Researcher: The target is a DUF192 domain protein from Gammaproteobacteria.
Target sequence: MGSTAVFAQQACVDTTTGLDAMQRKQITLTNDNGEEINLPVLVADNNFTRASGFQHICEYAIKRLFILFRYDHETHGSFHMNNVHAPLDLAVFNSMGKLIHLEYMQVYAEDYDKPLYTPPIPFQFALEATQDFFAKHHISVNGSYLKNFPKQ
Starting binder, a minibinder and our first baseline: PAFFVDFKYYSIEILEKIIEDIEEQLEQLRKRLEESGGKDEILKIFIEEFENMLEEAKERYEEAKREKEKQ

The predicted pose of the binder on its target:
């Protein structure tokens, strides 16, 4: 596996056990304008993969990947950016696939607060993408939704 | 990002299933670390974080049981 060796918390890696455990699926979003957008995603569908997220992954890899957090039921909780090396936007969906909330997440700085990002209502799916992806594709609470709910 | 579960959100029954799932996953992760010869430092960090999550889930489970006994 490439040149990625972990020699300290300074180093990032191309992949982790968590990221490798995520299954690759295709999803379809409908944006605010009714346009369909097909995306390859990594599915975080168990407690370990959801706890792993993009932790320790190099920025260049983060920018090219999407993680879909998927739950079997409505959930509540917080997203954090510990050990995450690039900013990310998060689209949060209810059990019907409606986009209900957006979070805009920043890389934590050593001398600053490390905020948690807590969607204000229960949700069942969350899709993270590189910064500005959703805005560029007209994906928001104004009418966007997730049409394809990959199982298993 | 990575996700912190809000264990207070769940019923005792669902929380119990979550704990079982975490325990099963930890067993698999420990086997994977053993297979790597103990050399995967990031996996070690993940296992420790996941063990902390399990402890938090169990603490909430016991708290929820005590609350139910008061009813």
């Amino acid at each position: 596996m490439g040149s990625t060796a972990v020699f300290a918390q300074q180093a990032c890696v191309d992949t982790t056990t968590g990221l490798d455990a995520m299954q690759r699926k295709q999803i379809t979003l409908t944006n605010d304008n009714g346009e369909e957008i097909n995306l390859p995603v990594l599915v975080a569908d168990n407690n370990f993969t959801r706890a792993s997220g993009f932790q320790h992954i190099c920025e260049y890899a983060i920018k090219r990947l999407f993680i879909l957090f998927r739950y079997d039921h409505e959930t509540h909780g917080s997203f954090h950016m510990n050990n995450v090396h690039a900013p990310l936007d998060l689209a949060v969906f209810n059990s019907m696939g409606k986009l209900i909330h957006l979070e805009y997440m920043q890389v934590y700085a050593e001398d600053y607060d490390k905020p948690l990002y807590t969607p204000p209502i229960p949700f069942q799916f969350a899709l993270e993408a590189t910064q500005d992806f959703f805005a560029k594709h007209h994906i928001s609470v104004n009418g966007s939704y997730l049409k394809n709910f990959p199982k298993q | 990002p990575a996700f912190f579960v809000d264990f207070k959100y769940y019923s005792i029954e669902i929380l119990e299933k979550i704990i079982e799932d975490i325990e099963e996953q930890l067993e698999q992760l420990r086997k994977r670390l053993e297979e790597s010869g103990g050399k995967d430092e990031i996996l070690k960090i993940f296992i420790e974080e996941f063990e902390n999550m399990l402890e938090e889930a169990k603490e909430r489970y016991e708290e929820a049981k005590r609350e139910k006994e008061k009813q």
Everything discussed here, structures and outcomes alike, comes from computational prediction; no assay has tested any of it.
First candidate: if L43M were made on the binder's helix 2, would binding to the target suffer?

Modeller: Yes, predicted binding would suffer badly, so the baseline stays. L43 rests against target T17, and M43 does the same. The visible losses are elsewhere: binder D6 no longer hydrogen-bonds to target H76, and binder Y10 leaves target H73. Nothing at position 43 itself explains so large a drop.

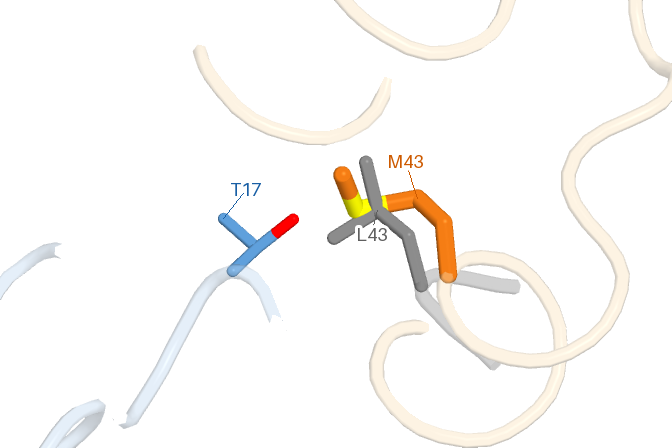
Binder L43M, in gray before and orange after, beside target T17 in blue. The close-ups each come from a single predicted structure, whose polar contacts are dashed; only those that persist from model to model count as bonds in the text.

Researcher: Assuming the L29I, R32T, I42M variant were built, would it beat the baseline at binding the target? The first two sit on helix 1, the third on helix 2.

Modeller: Probably not; it is predicted to fall far short, and the baseline is unchanged. Beforehand, L29 covers target F48, R32 hydrogen-bonds to target T17, and I42 touches target V13 and H56. Afterwards the model can't place the binder reliably, so there are no new contacts to compare. The three replacements came together, so none can be singled out.

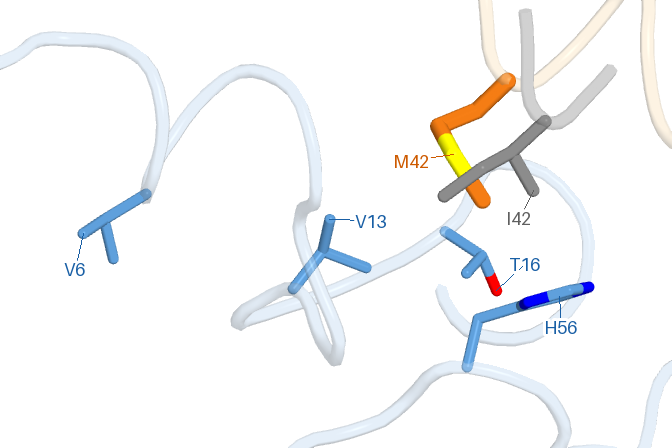
Binder I42M near target V6, V13, T16 and H56.

Researcher: Suppose someone swapped in D6I, in the loop after strand 1. Would that be an upgrade for binding?

Modeller: No, a large downgrade by prediction; the baseline holds. D6 pairs with target H76 twice, backbone to backbone and through its side chain. I6 loses both hydrogen bonds and leans on target G77 instead, while binder Y9 and Y10 lose contacts with target T75 and H73. A likely reason is that isoleucine, being nonpolar, can't replace aspartate's polar link to a histidine.

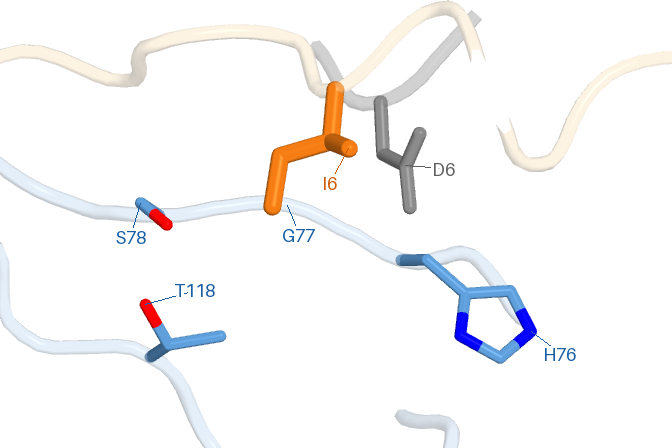
Binder D6I near target H76, G77, S78 and T118.

Researcher: If I14H were made, early in helix 1, would binding to the target suffer?

Modeller: No, predicted binding would actually improve, and H14 joins the baseline. I14 only grazes target H73, and H14 makes no lasting contact of its own. Nearby, though, binder Y10 gains a hydrogen bond to target H73, and Y9 reaches target E74. Perhaps a polar side chain simply suits this polar, histidine-rich edge better than a greasy one.

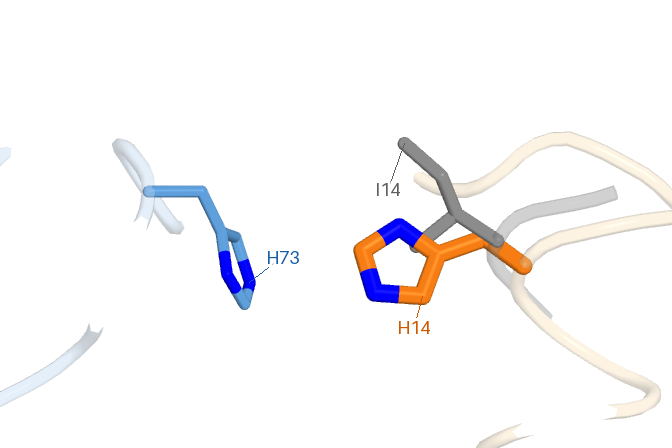
Binder I14H near target H73.

Researcher: Assuming the A2W, F3D, I45L variant were built, would it beat the new baseline? Two replacements are on strand 1 and one is on helix 2.

Modeller: Probably not; the model expects it to fall far short, so the baseline stays. The binder shifts on the target. W2 takes over the place F3 held, against target R50, F69, Y71, G77, S78, F79 and F123, while D3 moves to target S78. L45 makes the same slight contacts as I45. My inference is that a small, charged aspartate can't fill a largely aromatic pocket, so the strand slides to put tryptophan there. The replacements came as a set, so the blame can't be divided.

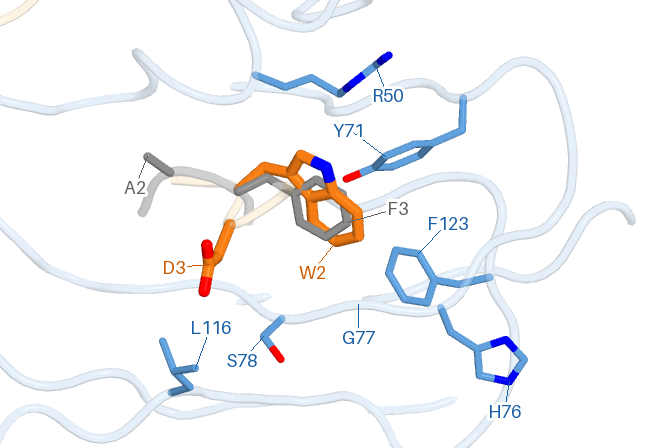
Binder A2W and F3D near target R50, Y71, H76, G77, S78, L116 and F123.

Researcher: Suppose someone swapped in A2G on strand 1, with I22L and Q25E on helix 1. Would that be an upgrade for binding?

Modeller: Yes, a predicted upgrade, and all three carry forward. G2 gives up A2's side-chain contacts with target A51, Q55 and H80 but keeps the backbone pairing with H80. L22 stays against target N47, as I22 did. E25 changes most: where Q25 hydrogen-bonds to target N46 and the backbone of F48, E25 bonds to the side chain of N47 and the backbones of N47 and F48. A charged carboxylate is a strong hydrogen-bonding group, which may help, but the trio isn't separated here.

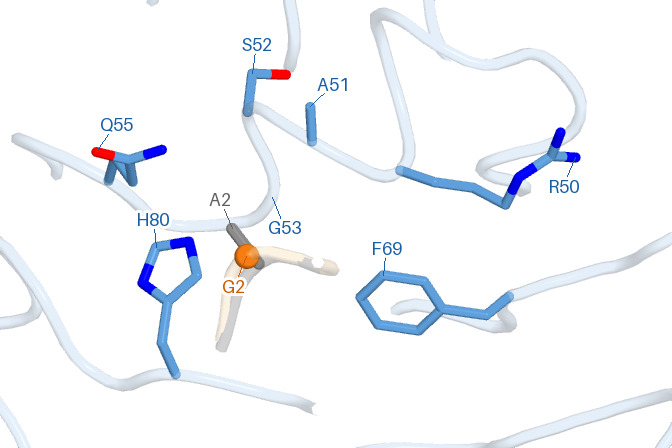
Binder A2G near target R50, A51, S52, G53, Q55, F69 and H80.

Researcher: If F3Y, Y9L and Y10V were made, along strand 1 and the loop after it, would binding to the target suffer?

Modeller: Yes, predicted binding would suffer greatly, and the baseline is kept. Y3 holds its backbone bond to target R50 but loses touch with target Y71 and S78. L9 only brushes target H76, where Y9 also covers T75 and P122. V10 drops the hydrogen bond to target T75. Binder D6 loses its backbone pairing with H76 too. Leucine and valine lack tyrosine's ring and hydroxyl, which probably contributes, though the three effects can't be separated.

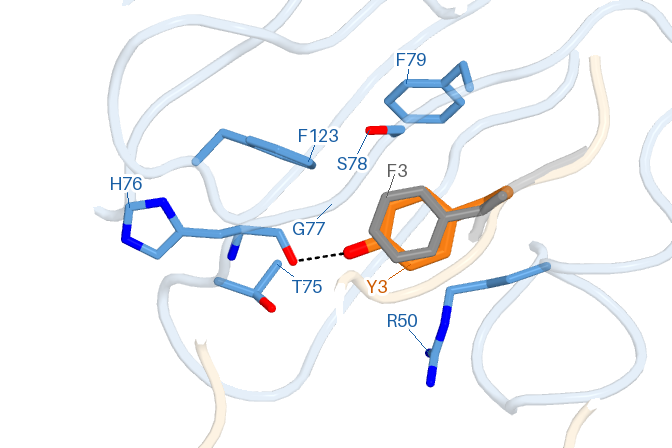
Binder F3Y near target R50, T75, H76, G77, S78, F79 and F123.

Researcher: Assuming the V5A, D6Y, E49R variant were built, would it beat the baseline? That is strand 1, the loop and helix 2.

Modeller: Probably not; it is predicted to land far below. The baseline remains. Y6 keeps the backbone pairing with target H76, but its side chain bonds to target S78 instead of H76. Positions 5 and 49 make only slight contacts before and after. Binder I42, L43 and F46 also lose contacts with target V13, T17 and T16. Losing aspartate's negative charge beside H76 is a plausible factor, as it is for D6I, but this candidate doesn't isolate it.

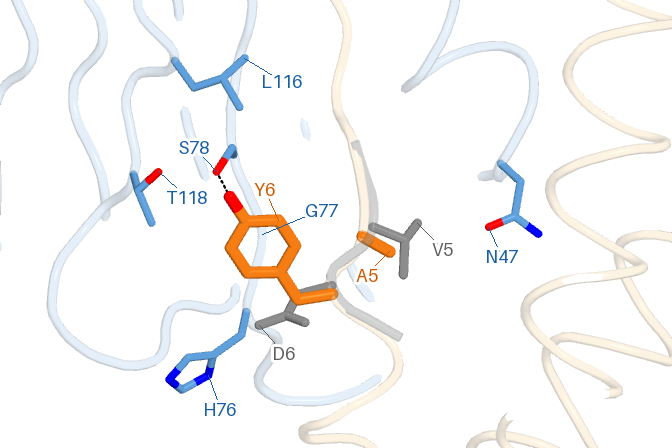
Binder V5A and D6Y near target N47, H76, G77, S78, L116 and T118.

Researcher: Suppose someone swapped in E35A on helix 1. Would that be an upgrade for binding?

Modeller: No, more of a wash in the predictions, so the baseline keeps E35. Neither side chain has a lasting contact with the target, which fits the lack of change.

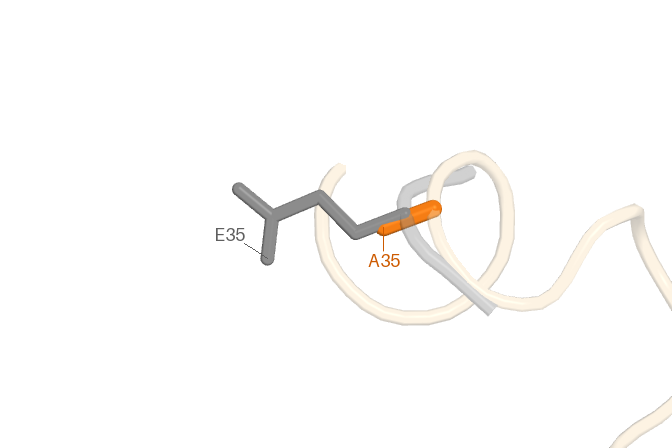
Binder E35A, with no target residue close enough to be drawn.

Researcher: If Y10E were made in the loop, with I45E and F50L on helix 2, would binding to the target suffer?

Modeller: No, predicted binding would improve, and all three enter the baseline. Y10 hydrogen-bonds to target T75; E10 bonds to both T75 and H73. I45 barely meets target H56, while E45 hydrogen-bonds to H56 and N83. L50 still covers target F48 but gives up N47. Swapping nonpolar I45 for a charged, polar side chain plausibly suits H56 and N83, though the gain belongs to the set.

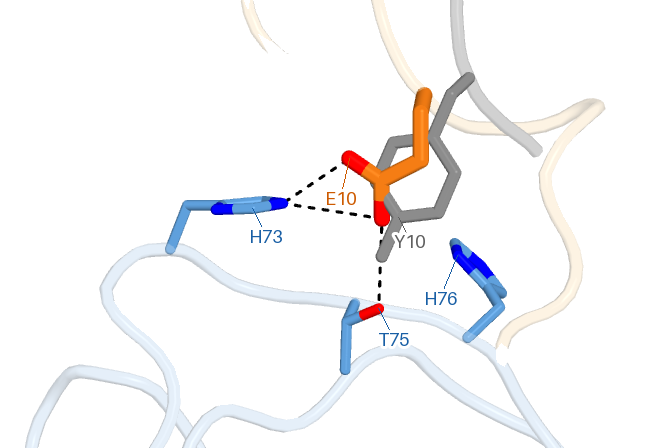
Binder Y10E near target H73, T75 and H76.

Researcher: Assuming the L22M, E25V, E49K variant were built, would it beat the baseline? Two are on helix 1, the third on helix 2.

Modeller: Probably not; the prediction is plainly worse, and the baseline stands. M22 still meets target N47, and K49 keeps E49's hydrogen bond to target Q55. V25 is the visible break: it touches target F48 but loses every hydrogen bond E25 makes to N47 and F48. Valine's side chain can't form hydrogen bonds, so position 25 is the likeliest culprit, not a proven one.

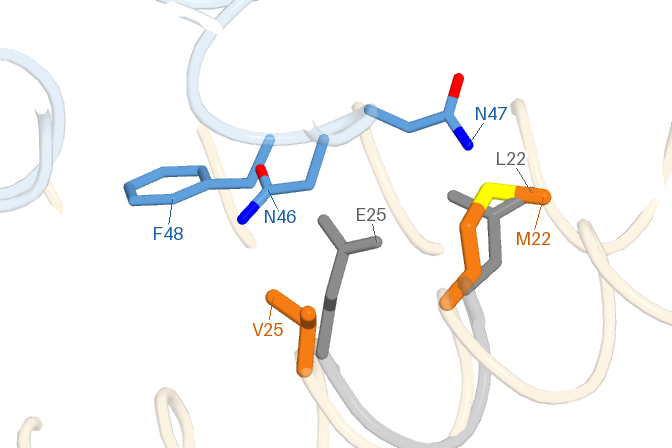
Binder L22M and E25V near target N46, N47 and F48.

Researcher: Suppose someone swapped in I42V on helix 2. Would that be an upgrade for binding?

Modeller: No, the model calls it even, and I42 stays in the baseline. V42 trades target V13 for T16 and keeps H56. Both side chains are branched and nonpolar, so a similar result is unsurprising.

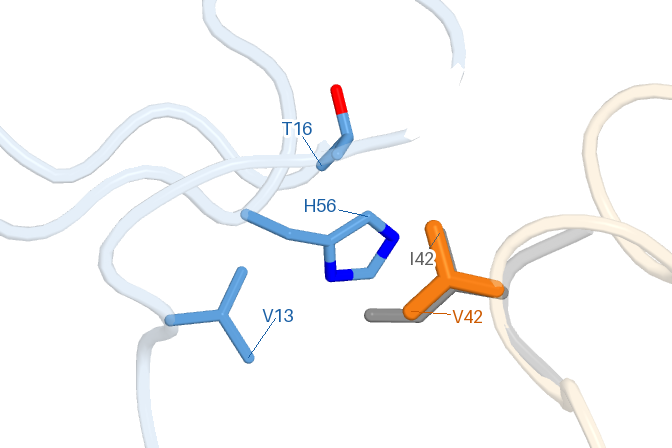
Binder I42V near target V13, T16 and H56.

Researcher: If F4I, E10M and H14R were made, on strand 1, the loop and helix 1, would binding to the target suffer?

Modeller: No, it is predicted to hold steady; the baseline doesn't change. I4 keeps both the backbone pairing with target S78 and the contact with H80. R14 still lies against target H73. M10 loses E10's hydrogen bonds to H73 and T75, while binder I18 picks up target N47. That new contact may offset some of the loss, but the contacts don't settle it.

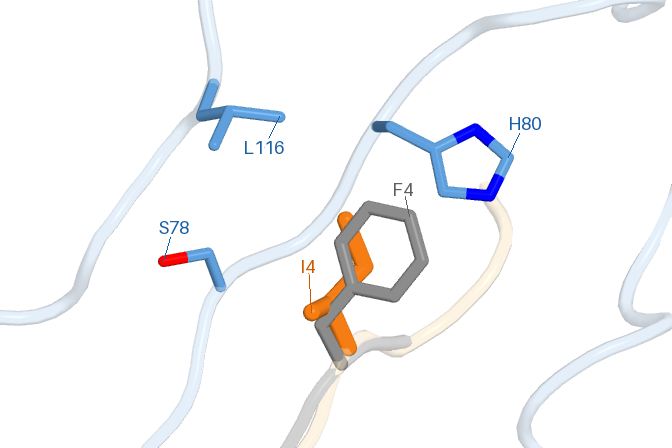
Binder F4I near target S78, H80 and L116.

Researcher: Assuming the E10L variant were built, would it beat the baseline at binding the target?

Modeller: Probably not; they'd be about even by prediction, so E10 stays. L10 loses the hydrogen bonds to target H73 and T75 and merely grazes H73. Again binder I18 gains target N47. Here the replacement stands alone, so the predictions suggest those bonds at position 10 are dispensable.

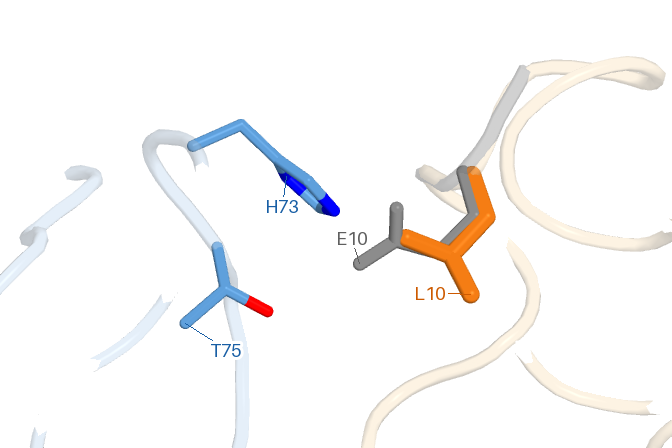
Binder E10L near target H73 and T75.

Researcher: Suppose someone swapped in F46S on helix 2. Would that be an upgrade for binding?

Modeller: No, a predicted wash, and the baseline keeps F46. The phenylalanine spans target T16, F48, S52 and Q55; the much smaller serine keeps only F48. Binder I42 picks up T16, which may soften the loss. Broad contact here seems to count for less than it looks.

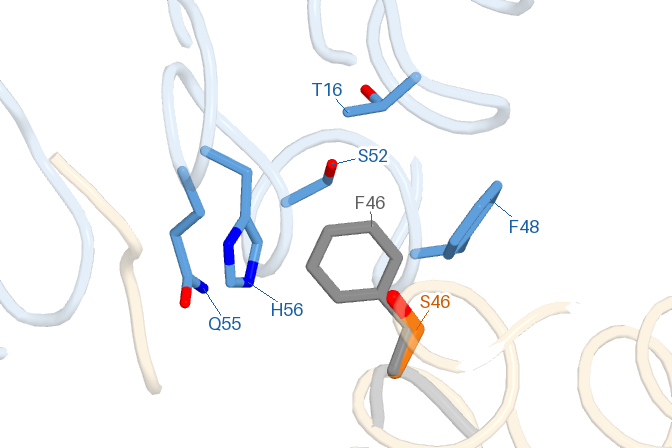
Binder F46S near target T16, F48, S52, Q55 and H56.

Researcher: If R32N were made on helix 1, with E45N and F46P on helix 2, would binding to the target suffer?

Modeller: Yes, predicted binding would suffer, and the baseline is retained. N32 loses R32's contact with target T17. N45 makes only slight contacts where E45 hydrogen-bonds to target H56 and N83. P46 keeps F48 alone, just as S46 does, so lost contact at 46 is a poor explanation by itself. Proline does tend to disrupt helices, which could matter, but the three aren't separated.

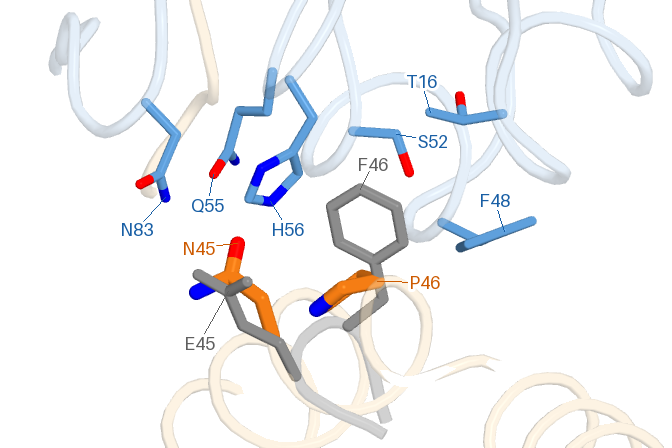
Binder E45N and F46P near target T16, F48, S52, Q55, H56 and N83.

Researcher: Assuming the G2A, H14Q, E49Q variant were built, would it beat the baseline? The positions are on strand 1, helix 1 and helix 2.

Modeller: Probably not; the model has them about even, so nothing carries over. A2 regains target A51, Q55 and H80 alongside the backbone pairing. Q14 still touches target H73, and Q49 still hydrogen-bonds to Q55. Retaining polar side chains at 14 and 49 may be why little changes.

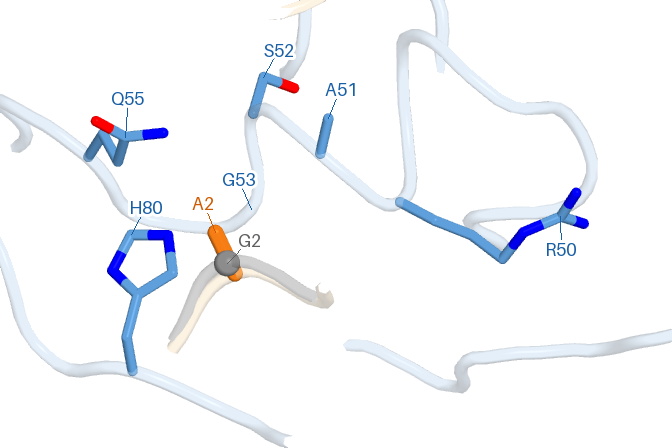
Binder G2A near target R50, A51, S52, G53, Q55 and H80.

Researcher: Suppose someone swapped in P1G at the front end, E35A on helix 1 and M53E on helix 2. Would that be an upgrade for binding?

Modeller: No, the prediction is a wash, and the baseline stays. G1 gives up P1's contacts with target F69, F79 and M105, but its backbone hydrogen-bonds to E128. Position 35 remains clear of the target, and E53 only skims target N47, where M53 rests. The contacts alone don't show why losing P1's packing costs so little.

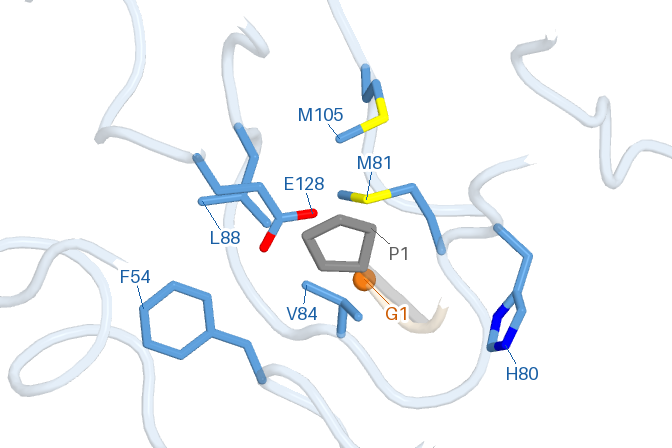
Binder P1G near target F54, H80, M81, V84, L88, M105 and E128.

Researcher: Which design is best overall, then?

Modeller: The baseline set by Y10E, I45E and F50L, which also carries I14H, A2G, I22L and Q25E. It is predicted to bind far better than the starting design.
Final binder: PGFFVDFKYESIEHLEKIIEDLEEELEQLRKRLEESGGKDEILKEFIEELENMLEEAKERYEEAKREKEKQ

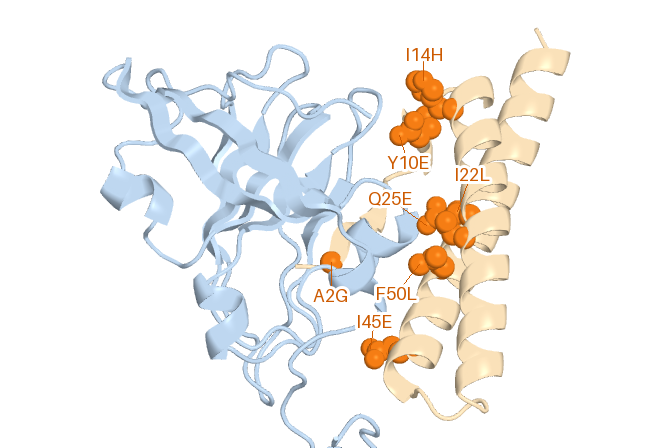
The whole final complex, with the target pale blue, the binder pale orange and the side chains that differ from the start shown as orange spheres.

Researcher: What does this target want from a binder?

Modeller: The predictions favor an edge strand that pairs with the target through its backbone, with an aromatic F3 in the pocket around target R50, F69, Y71, F79 and F123. Both candidates that change F3 fall far short, though each carries other replacements. Position 4 seems to accept phenylalanine or isoleucine, and position 2 glycine or alanine.

Keep D6 beside target H76: isoleucine alone is costly there, and tyrosine fares badly in a set. At 14, choose a polar side chain; histidine beats isoleucine, while arginine and glutamine hold level in sets. On helix 1, favor a nonpolar residue at 22 and glutamate at 25, facing target N47 and F48; avoid valine at 25, with the caution that it was never tried alone. On helix 2, keep L43, even though the contacts don't explain why methionine hurts. Glutamate at 45 looks useful near target H56 and N83, but is also unisolated.

Positions 10, 35, 42 and 46 tolerate at least one single replacement, so they offer room to vary. That isn't a license for anything: avoid proline at 46, and treat methionine at 42 with suspicion, since each appears in a set that does worse.